# Nanobody variants against an HPr family phosphocarrier protein

The target was an HPr family phosphocarrier protein from Methanosarcinales.

Target sequence: MIIRQYEDEIPMELVVSTLERMGFKASRIEDGHDLYYSSAARTYTENDMVVHAKKGMFNKMKIELNNEMNLVFVHGDETDAKAFLDNLARI

Starting nanobody, numbered sequentially rather than by an antibody scheme: EVQLVESGGGLVQAGGSLRLFCAASGFLLGNDPVAWLRQAPGKRREWVALIWESDNAFYAKSVKDRFTISRDNAKNTVSLQMNSLKPEDTAIYFCAKISEVLGINAFSWGQGTQVTVSS

The two are predicted to dock like this:
Amino acid sequence: MIIRQYEDEIPMELVVSTLERMGFKASRIEDGHDLYYSSAARTYTENDMVVHAKKGMFNKMKIELNNEMNLVFVHGDETDAKAFLDNLARI
Amino acid sequence: EVQLVESGGGLVQAGGSLRLFCAASGFLLGNDPVAWLRQAPGKRREWVALIWESDNAFYAKSVKDRFTISRDNAKNTVSLQMNSLKPEDTAIYFCAKISEVLGINAFSWGQGTQVTVSS
């Protein structure tokens, strides 16, 4: 997991487009309202979002957004996670 | 047993300071990510601060420059120094361990510590 903070909120559309440029397809998107009320773990807030993405059968990424602190949490293979953050930081 | 216990809450006047502690028992925190969250009565839970590794700290905009999260591995604690407190900081404060493997959803909570800021 890699964590990065930004000055401004990261739009979910930018996350999805960045993943698509890397050859990933967003397979599931969970918004913070649903996460907050449905989760057994109590760290989600209504400002959180989760994007699950796949590239083929074996390559997966998970992107977690926290818009209270403008944090991005990136899960996946280290090379893919770094590439995602590098591409996201360009805008 | 693995536990996180919050302490150091209390009643303070606006403009005052308070220091919260998150103590781990049954395991070592090491460089594990730890967050402070808060929940005011009738309001939803919100993130306050996160410490990642030994010296990477992140803050909610509303508390930036007033609050400082820090780690003391010798005491197996994470602390939250709260300065220039405002009535809107009144809440129950919780510390939480985040899993680098499972993400922000997978960890345990304490019962929290009450902070009350009077005007």
């Amino acid at each position: 997991m890699i964590i990065r903070q930004y000055e401004d909120e990261i739009p979910m559309e930018l996350v999805v487009s960045t993943l698509e440029r890397m050859g990933f397809k967003a397979s599931r998107i969970e918004d913070g309202h649903d996460l907050y009320y449905s989760s057994a773990a109590r760290t989600y807030t209504e400002n959180d979002m989760v994007v699950h993405a796949k590239k083929g059968m074996f390559n997966k990424m998970k992107i977690e957004l926290n818009n209270e602190m403008n944090l991005v949490f990136v899960h996946g293979d280290e090379t893919d996670a770094k590439a995602f953050l590098d591409n996201l930081a360009r805008i | 047993e693995v536990q996180l216990v919050e302490s150091g809450g209390g009643l303070v006047q606006a403009g005052g300071s308070l220091r919260l502690f998150c103590a781990a028992s049954g395991f070592l925190l090491g460089n594990d990510p730890v967050a402070w969250l808060r929940q005011a009565p009738g309001k939803r839970r919100e993130w306050v601060a996160l410490i990642w590794e030994s010296d990477n700290a992140f803050y909610a905009k509303s508390v930036k420059d007033r609050f400082t999260i820090s780690r003391d591995n010798a005491k197996n604690t994470v602390s939250l120094q709260m300065n220039s407190l405002k009535p809107e900081d009144t809440a129950i404060y919780f510390c939480a361990k985040i899993s680098e493997v499972l993400g922000i959803n997978a960890f345990s909570w304490g019962q929290g510590t009450q902070v009350t800021v009077s005007s």

All structures and effects below came from comparing computed models of the complex, and none was measured.

## Step 1: I104L and N105S

In the binder's CDR3, I104 packed against target E64 and F73 and made a backbone hydrogen bond to E64, while N105 only brushed target T43, Y44 and E64. Predicted affinity was essentially unchanged, so the starting design remained the baseline. L104 kept those contacts and added target D48, and S105 grazed target A41 and T43. Leucine apparently served as an equivalent hydrophobic side chain.

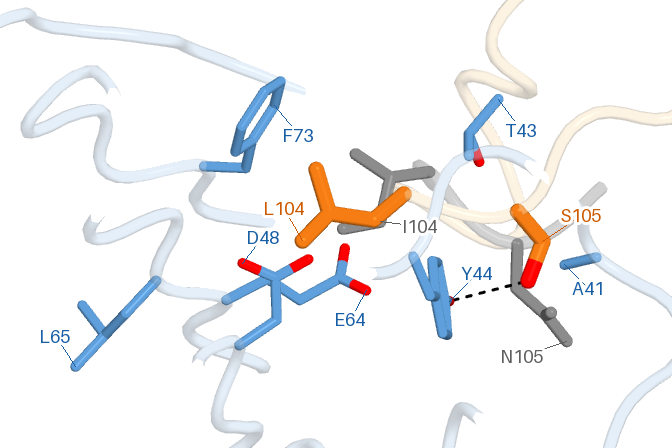
I104L and N105S near target T43, D48, E64 and F73, with old side chains gray, new ones orange and target residues blue. Only one of the repeated predictions is pictured each time, with dashes for its possible hydrogen bonds; the text counts only contacts that most of the models share.

## Step 2: L50K and I104V

L50 in CDR2 rested on target I3 and F73, and binder I104 also leaned on F73. The pair was predicted to impair binding severely and was dropped. No reliable pose emerged. Placing a charge against hydrophobic residues was a plausible cause, although the shorter valine may have contributed.

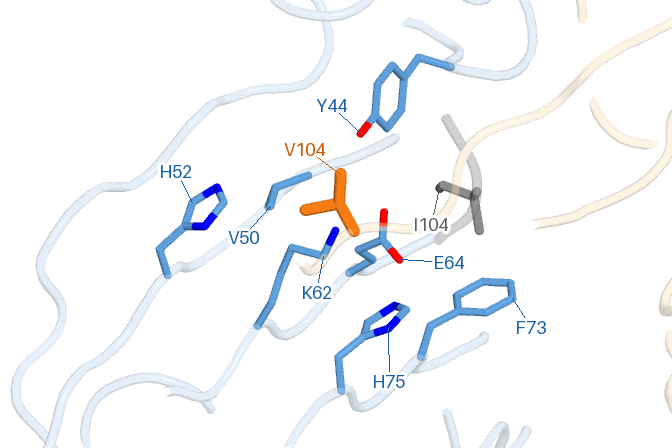
I104V laid onto the earlier pose, near target Y44, E64, F73 and H75.

## Step 3: G103K

G103 in CDR3 had marginal contact with target K62, E64 and H75. Lysine was computed to be neutral and was not kept. The pose shifted, leaving K103 just touching target Y44. Binder L102 gained a backbone hydrogen bond to that tyrosine, and binder I104 met target A41, suggesting that the loop could adjust without net benefit.

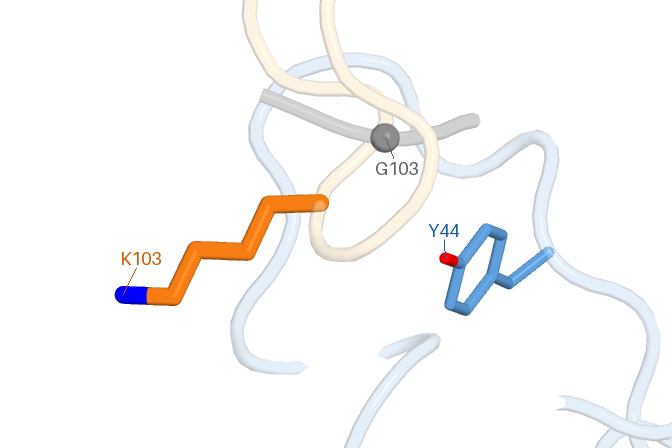
G103K beside target Y44, with the old binder laid onto the new pose.

## Step 4: I98L

I98 in CDR3 scarcely reached target M1. The mutation left predicted binding about the same, and the baseline stood. L98 packed against M1, binder N105 gained a hydrogen bond to target H75, and binder W109 settled against target E46. The contacts did not explain why these additions brought no gain.

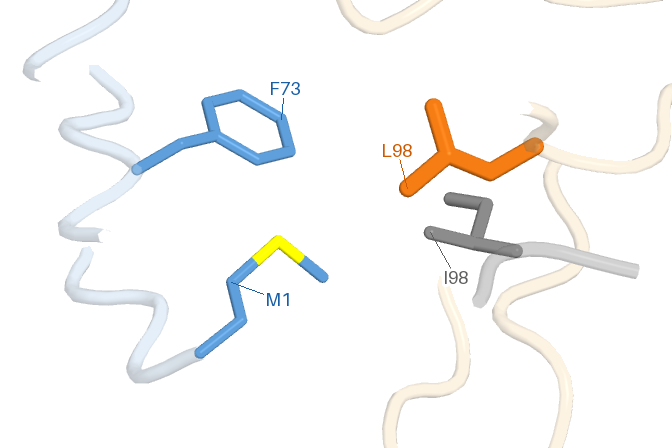
I98L with target M1 and F73.

## Step 5: L50M and I98L

Binder L50 lay against target I3 and F73, while binder I98 skimmed target M1. Together the mutations had no clear effect on predicted affinity and were set aside. M50 preserved both of leucine's contacts, and L98 now packed against target F73. Methionine probably fitted because it still offered a sizeable nonpolar surface.

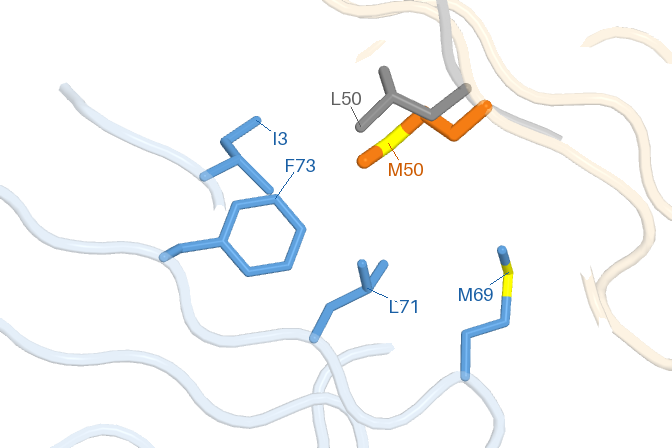
L50M among target I3, M69, L71 and F73.

## Step 6: S99D

S99 in CDR3 had no consistent contact with the target. Aspartate was predicted neither to improve nor to impair binding and was not adopted. D99 only grazed target M1, so its charge likely stayed peripheral. Binder W52 exchanged target I2 for F73, and binder L50 lost target I3.

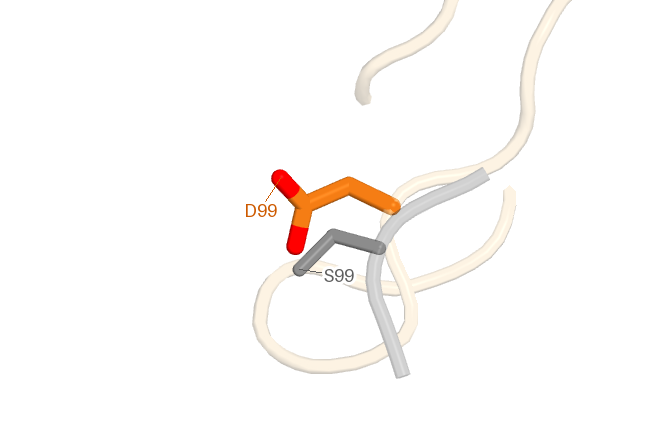
S99D, with no target residue close enough to be drawn.

## Step 7: S99G and F107Y

In CDR3, S99 lacked a steady partner and F107 rested on target T43. The combination was computed to be neutral, leaving the baseline in place. G99 remained unengaged, Y107 lightly touched target R42 and T43, and the CDR2 contacts rearranged as in step 6. Close packing on T43 seemed dispensable in this pose.

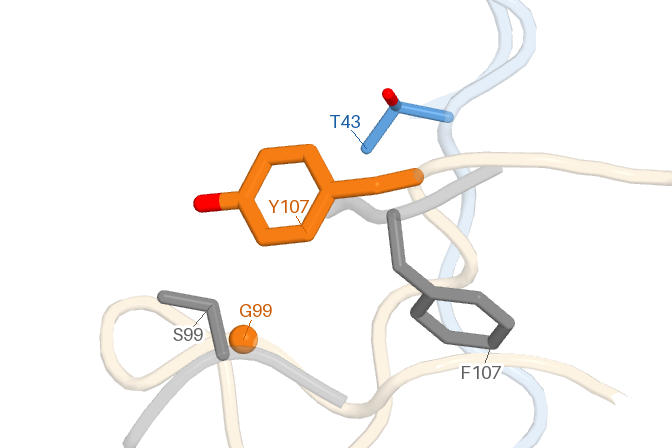
F107Y and S99G with target T43, the old binder laid onto the new pose.

## Step 8: W52D

W52 in CDR2 packed against target I2 and I3. Its replacement was predicted to improve binding, and W52D entered the baseline. D52 made only faint contact with I3, while binder E100 gained a backbone hydrogen bond to target H75. The bulky indole may have hindered the seating of CDR3, costing more than its own packing provided.

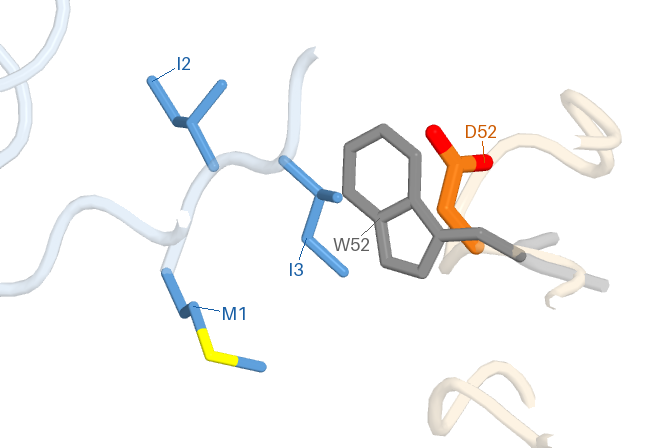
W52D beside target M1, I2 and I3.

## Step 9: D52S and F58W

In CDR2, D52 brushed target I3, and F58 covered target I3, Q5 and L71. Predicted affinity was lower, and both mutations were discarded. S52 had no stable contact, whereas W58 kept phenylalanine's partners and added target R4. Elsewhere, binder L37 and W47 lost contacts with target T43, and binder R44 left target Y36. The larger ring may have displaced the framework, but losing the aspartate could also have mattered.

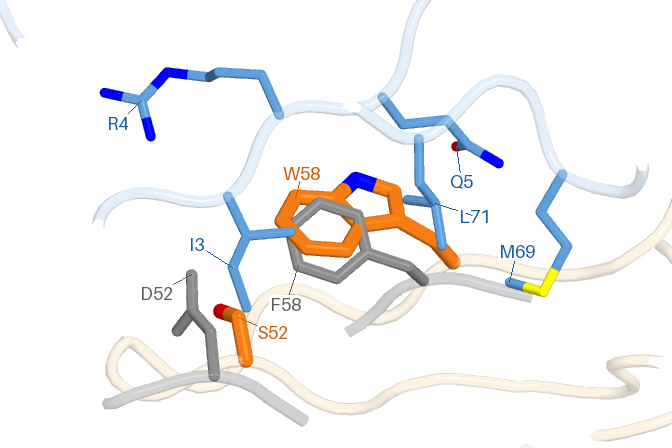
F58W and D52S with target I3, R4, Q5 and L71.

## Step 10: L50S

Binder L50 still sat against target I3 and F73. Serine was computed to be strongly unfavorable and was rejected. The complex could not be modelled with confidence. Since methionine had been tolerated and the lysine variant had not, this position appeared to need hydrophobic bulk.

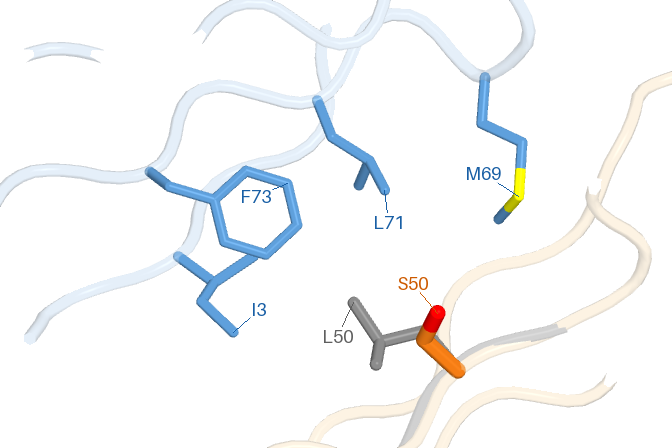
L50S laid onto the earlier pose, near target I3, M69, L71 and F73.

## Step 11: E100R and V101R

In CDR3, E100 made a backbone hydrogen bond to target H75, and V101 just reached target K62. The two arginines were predicted to impair binding and were not retained. R100 lost the bond and merely skimmed target M1 and H75, while R101 stayed at the edge of K62. Binder L37 and R44 also lost their packing on target T43 and Y36. Added positive charge near a lysine was a possible cause, though neither mutation was tested alone.

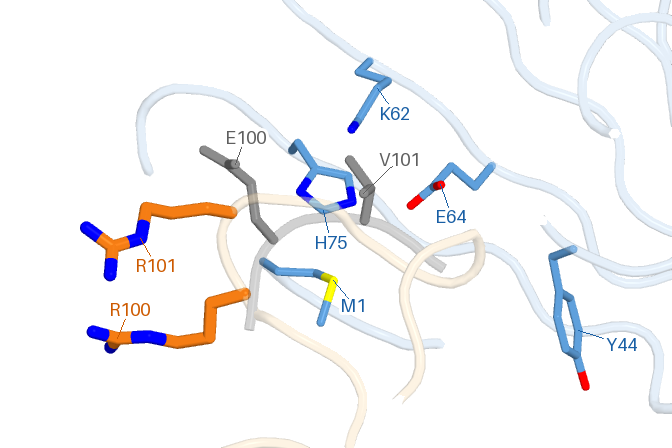
E100R and V101R near target M1, K62, E64 and H75.

## Step 12: A57T and L102G

A57 in CDR2 had no steady target contact, and L102 in CDR3 grazed target Y44 and E64. Predicted affinity held level, so the baseline was unchanged. T57 stayed unengaged, and G102 made a backbone hydrogen bond to target K62 in a shifted pose. Binder W47 and E100 gained hydrogen bonds to target E46 and H75, respectively, perhaps offsetting packing lost by binder L37 and R44.

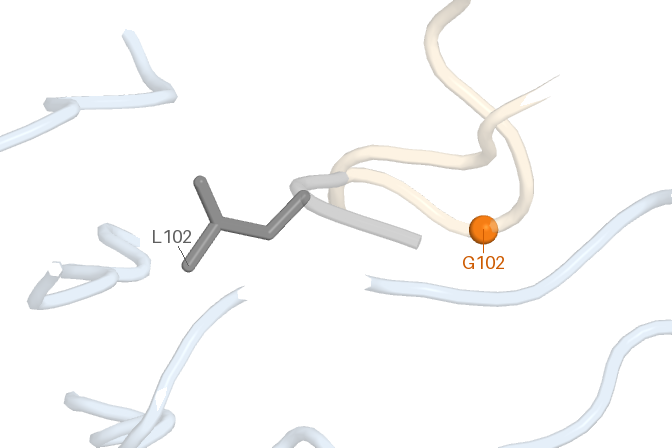
L102G with the old binder laid onto the new pose and no target residue near enough to draw.

## Step 13: F58M and Y59N

In CDR2, F58 packed against target I3, Q5 and L71, and Y59 bonded to Q5 through its backbone. The pair was computed to be neutral and was not carried forward. M58 kept I3 and Q5 but lost L71, N59 retained the bond, and the pose shifted with the same surrounding changes as in step 12. A flexible nonpolar side chain seemed adequate at binder position 58.

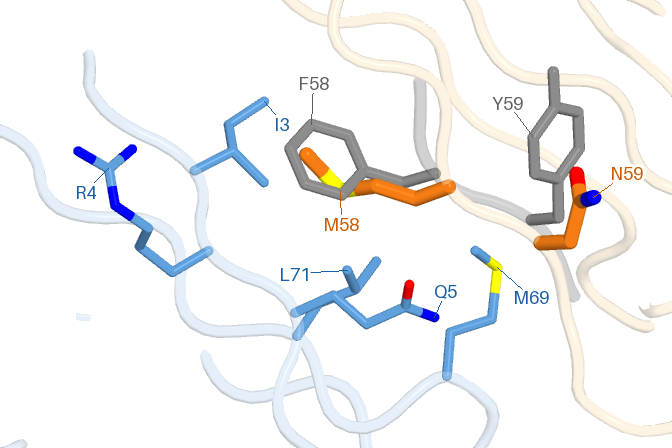
F58M and Y59N with target I3, R4, Q5 and L71.

## Step 14: Y59F

Binder Y59 engaged target Q5 through a backbone hydrogen bond. Removing its hydroxyl made little difference to predicted binding, and tyrosine stayed. F59 preserved the bond, as expected for a main-chain interaction. Binder N105 gained a backbone hydrogen bond to target T43, while binder R44 lost target Y36.

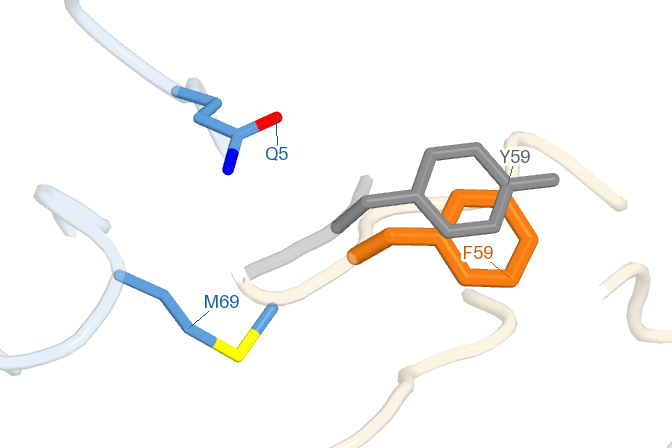
Y59F beside target Q5 and M69.

## Step 15: E53G and N105A

E53 in CDR2 hardly touched target M1, and N105 in CDR3 had no persistent contact. The double mutation was computed to be favorable and joined W52D in the baseline. G53 made no steady contact, but A105 packed against target F73 and formed a backbone hydrogen bond to target E64.

The pose shifted. Binder R45 bonded to target Y44, binder K61 bonded to the backbone of target E7, and binder W47 packed against target E68, while binder L37 and R44 lost packing. A small nonpolar residue may have let CDR3 lie closer to the target's sheet, although its effect could not be separated from that of E53G.

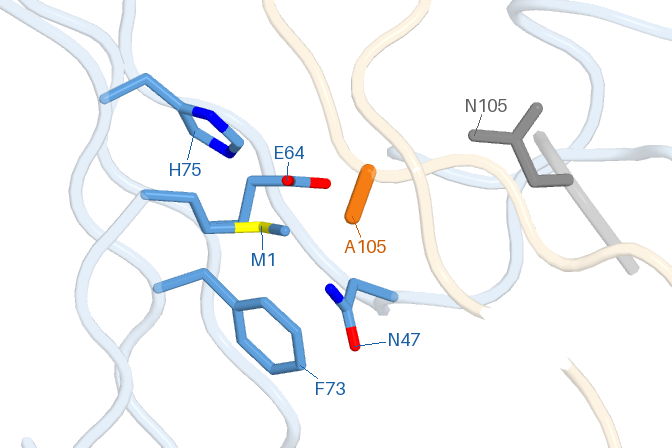
N105A near target E64, F73 and H75, with the old binder laid onto the new pose.

## Step 16: E100R and G103S

In CDR3, E100 now packed against and hydrogen-bonded to target H75, which also bonded to the backbone of binder G103. Predicted affinity was far lower, and the pair was dropped. R100 had no steady contact, the S103 backbone bonded to target K62 instead, and binder I98 lost target M1. Losing both links to H75 was the likely reason. This echoed step 11, but E100R again came with a second mutation.

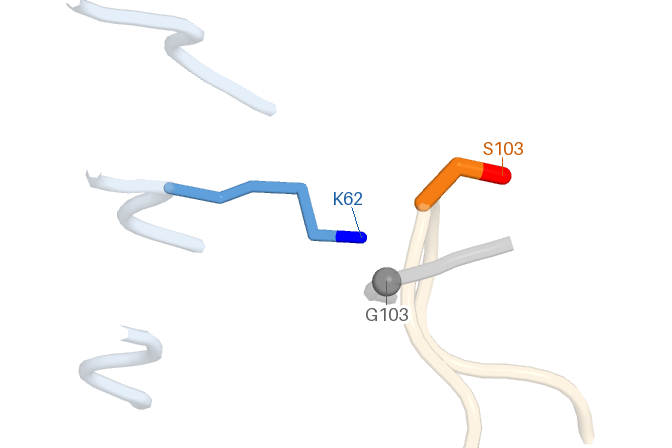
G103S beside target K62.

## Step 17: I104S and F107M

In CDR3, I104 lay against target L35, T45 and E64. Binder F107 packed against target E46 and F73 and paired backbone to backbone with target Y44. The mutations were predicted to impair binding and were not kept. S104 hydrogen-bonded to T45 and E64, but M107 retained only glancing contacts. Binder I98 and A105 lost F73, and binder W47 lost target L71. The new polar bonds apparently could not replace the lost packing and backbone pairing.

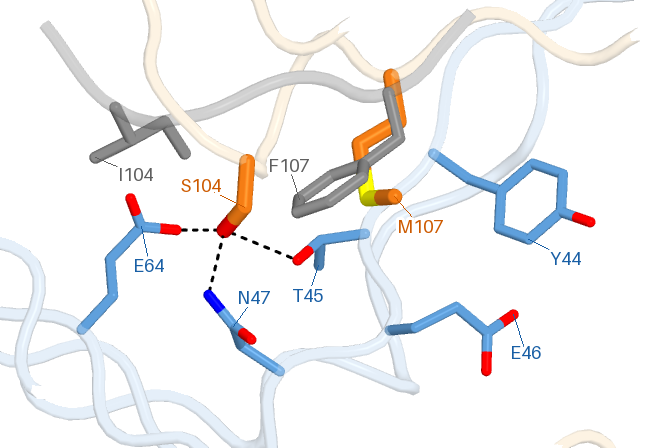
I104S and F107M near target Y44, T45, E46 and E64, with the old binder laid onto the new pose.

## Step 18: L102G

L102 in CDR3 made a backbone hydrogen bond to target K62. Glycine was computed to be unfavorable, so leucine remained. G102 kept the bond, but binder R45 and K61 lost theirs to target Y44 and E7. The mutation had been neutral alongside A57T in step 12, and local contacts did not explain the difference. Added loop flexibility may have mattered more in the newer pose.

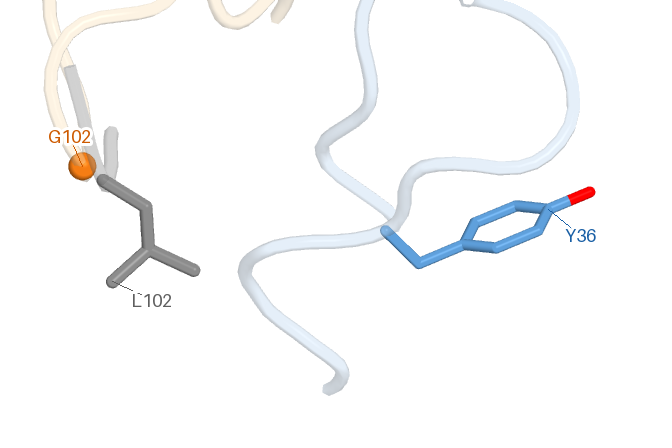
L102G beside target Y36.

## The final design and what the target favors

The best design carried W52D, E53G and N105A. Its predicted binding was far better than that of the starting nanobody, and its interface was modelled with moderate confidence.

Final sequence: EVQLVESGGGLVQAGGSLRLFCAASGFLLGNDPVAWLRQAPGKRREWVALIDGSDNAFYAKSVKDRFTISRDNAKNTVSLQMNSLKPEDTAIYFCAKISEVLGIAAFSWGQGTQVTVSS

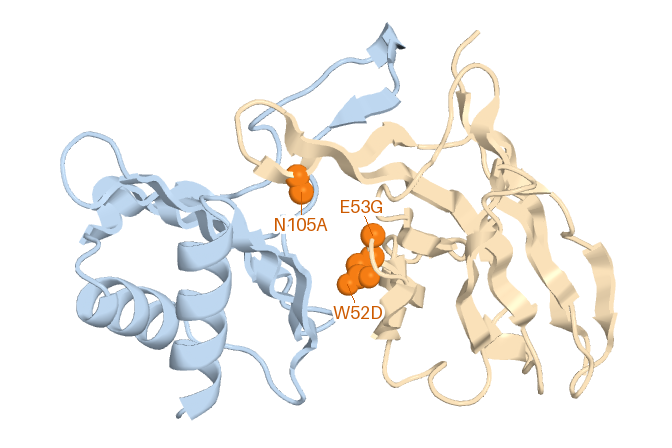
The final complex, with the target pale blue, the binder pale orange and side chains that differ from the start as orange spheres.

The predictions favored nonpolar side chains over the target's M1, I3, L71 and F73, supplied by binder P33, W47, L50, F58, I98, A105 and F107. Binder position 50 was the clearest case, accepting leucine or methionine. Phenylalanine or methionine served at 58, and isoleucine or leucine at 104, though these alternatives were tested on earlier baselines. Smaller residues were favored at 52, as aspartate, and jointly at 53 and 105, as glycine and alanine.

Much of the polar recognition ran through the binder's backbone. Binder L102, G103, A105, F107 and W109 bonded this way to target K62, H75, E64, Y44 and R42, respectively. Binder position 59 did the same with target Q5 and tolerated different side chains. Near target H75, the predictions favored keeping binder E100 and G103.

The models argued against a small polar or charged residue at binder position 50, and against glycine at 102 in the final pose. They also disfavored both variants with arginine at 100, and the pairs D52S with F58W and I104S with F107M, without isolating the mutation responsible. Extra contacts alone did not reliably raise predicted affinity, and the favored binder combined hydrophobic packing with a CDR3 backbone bonded along the target's strands.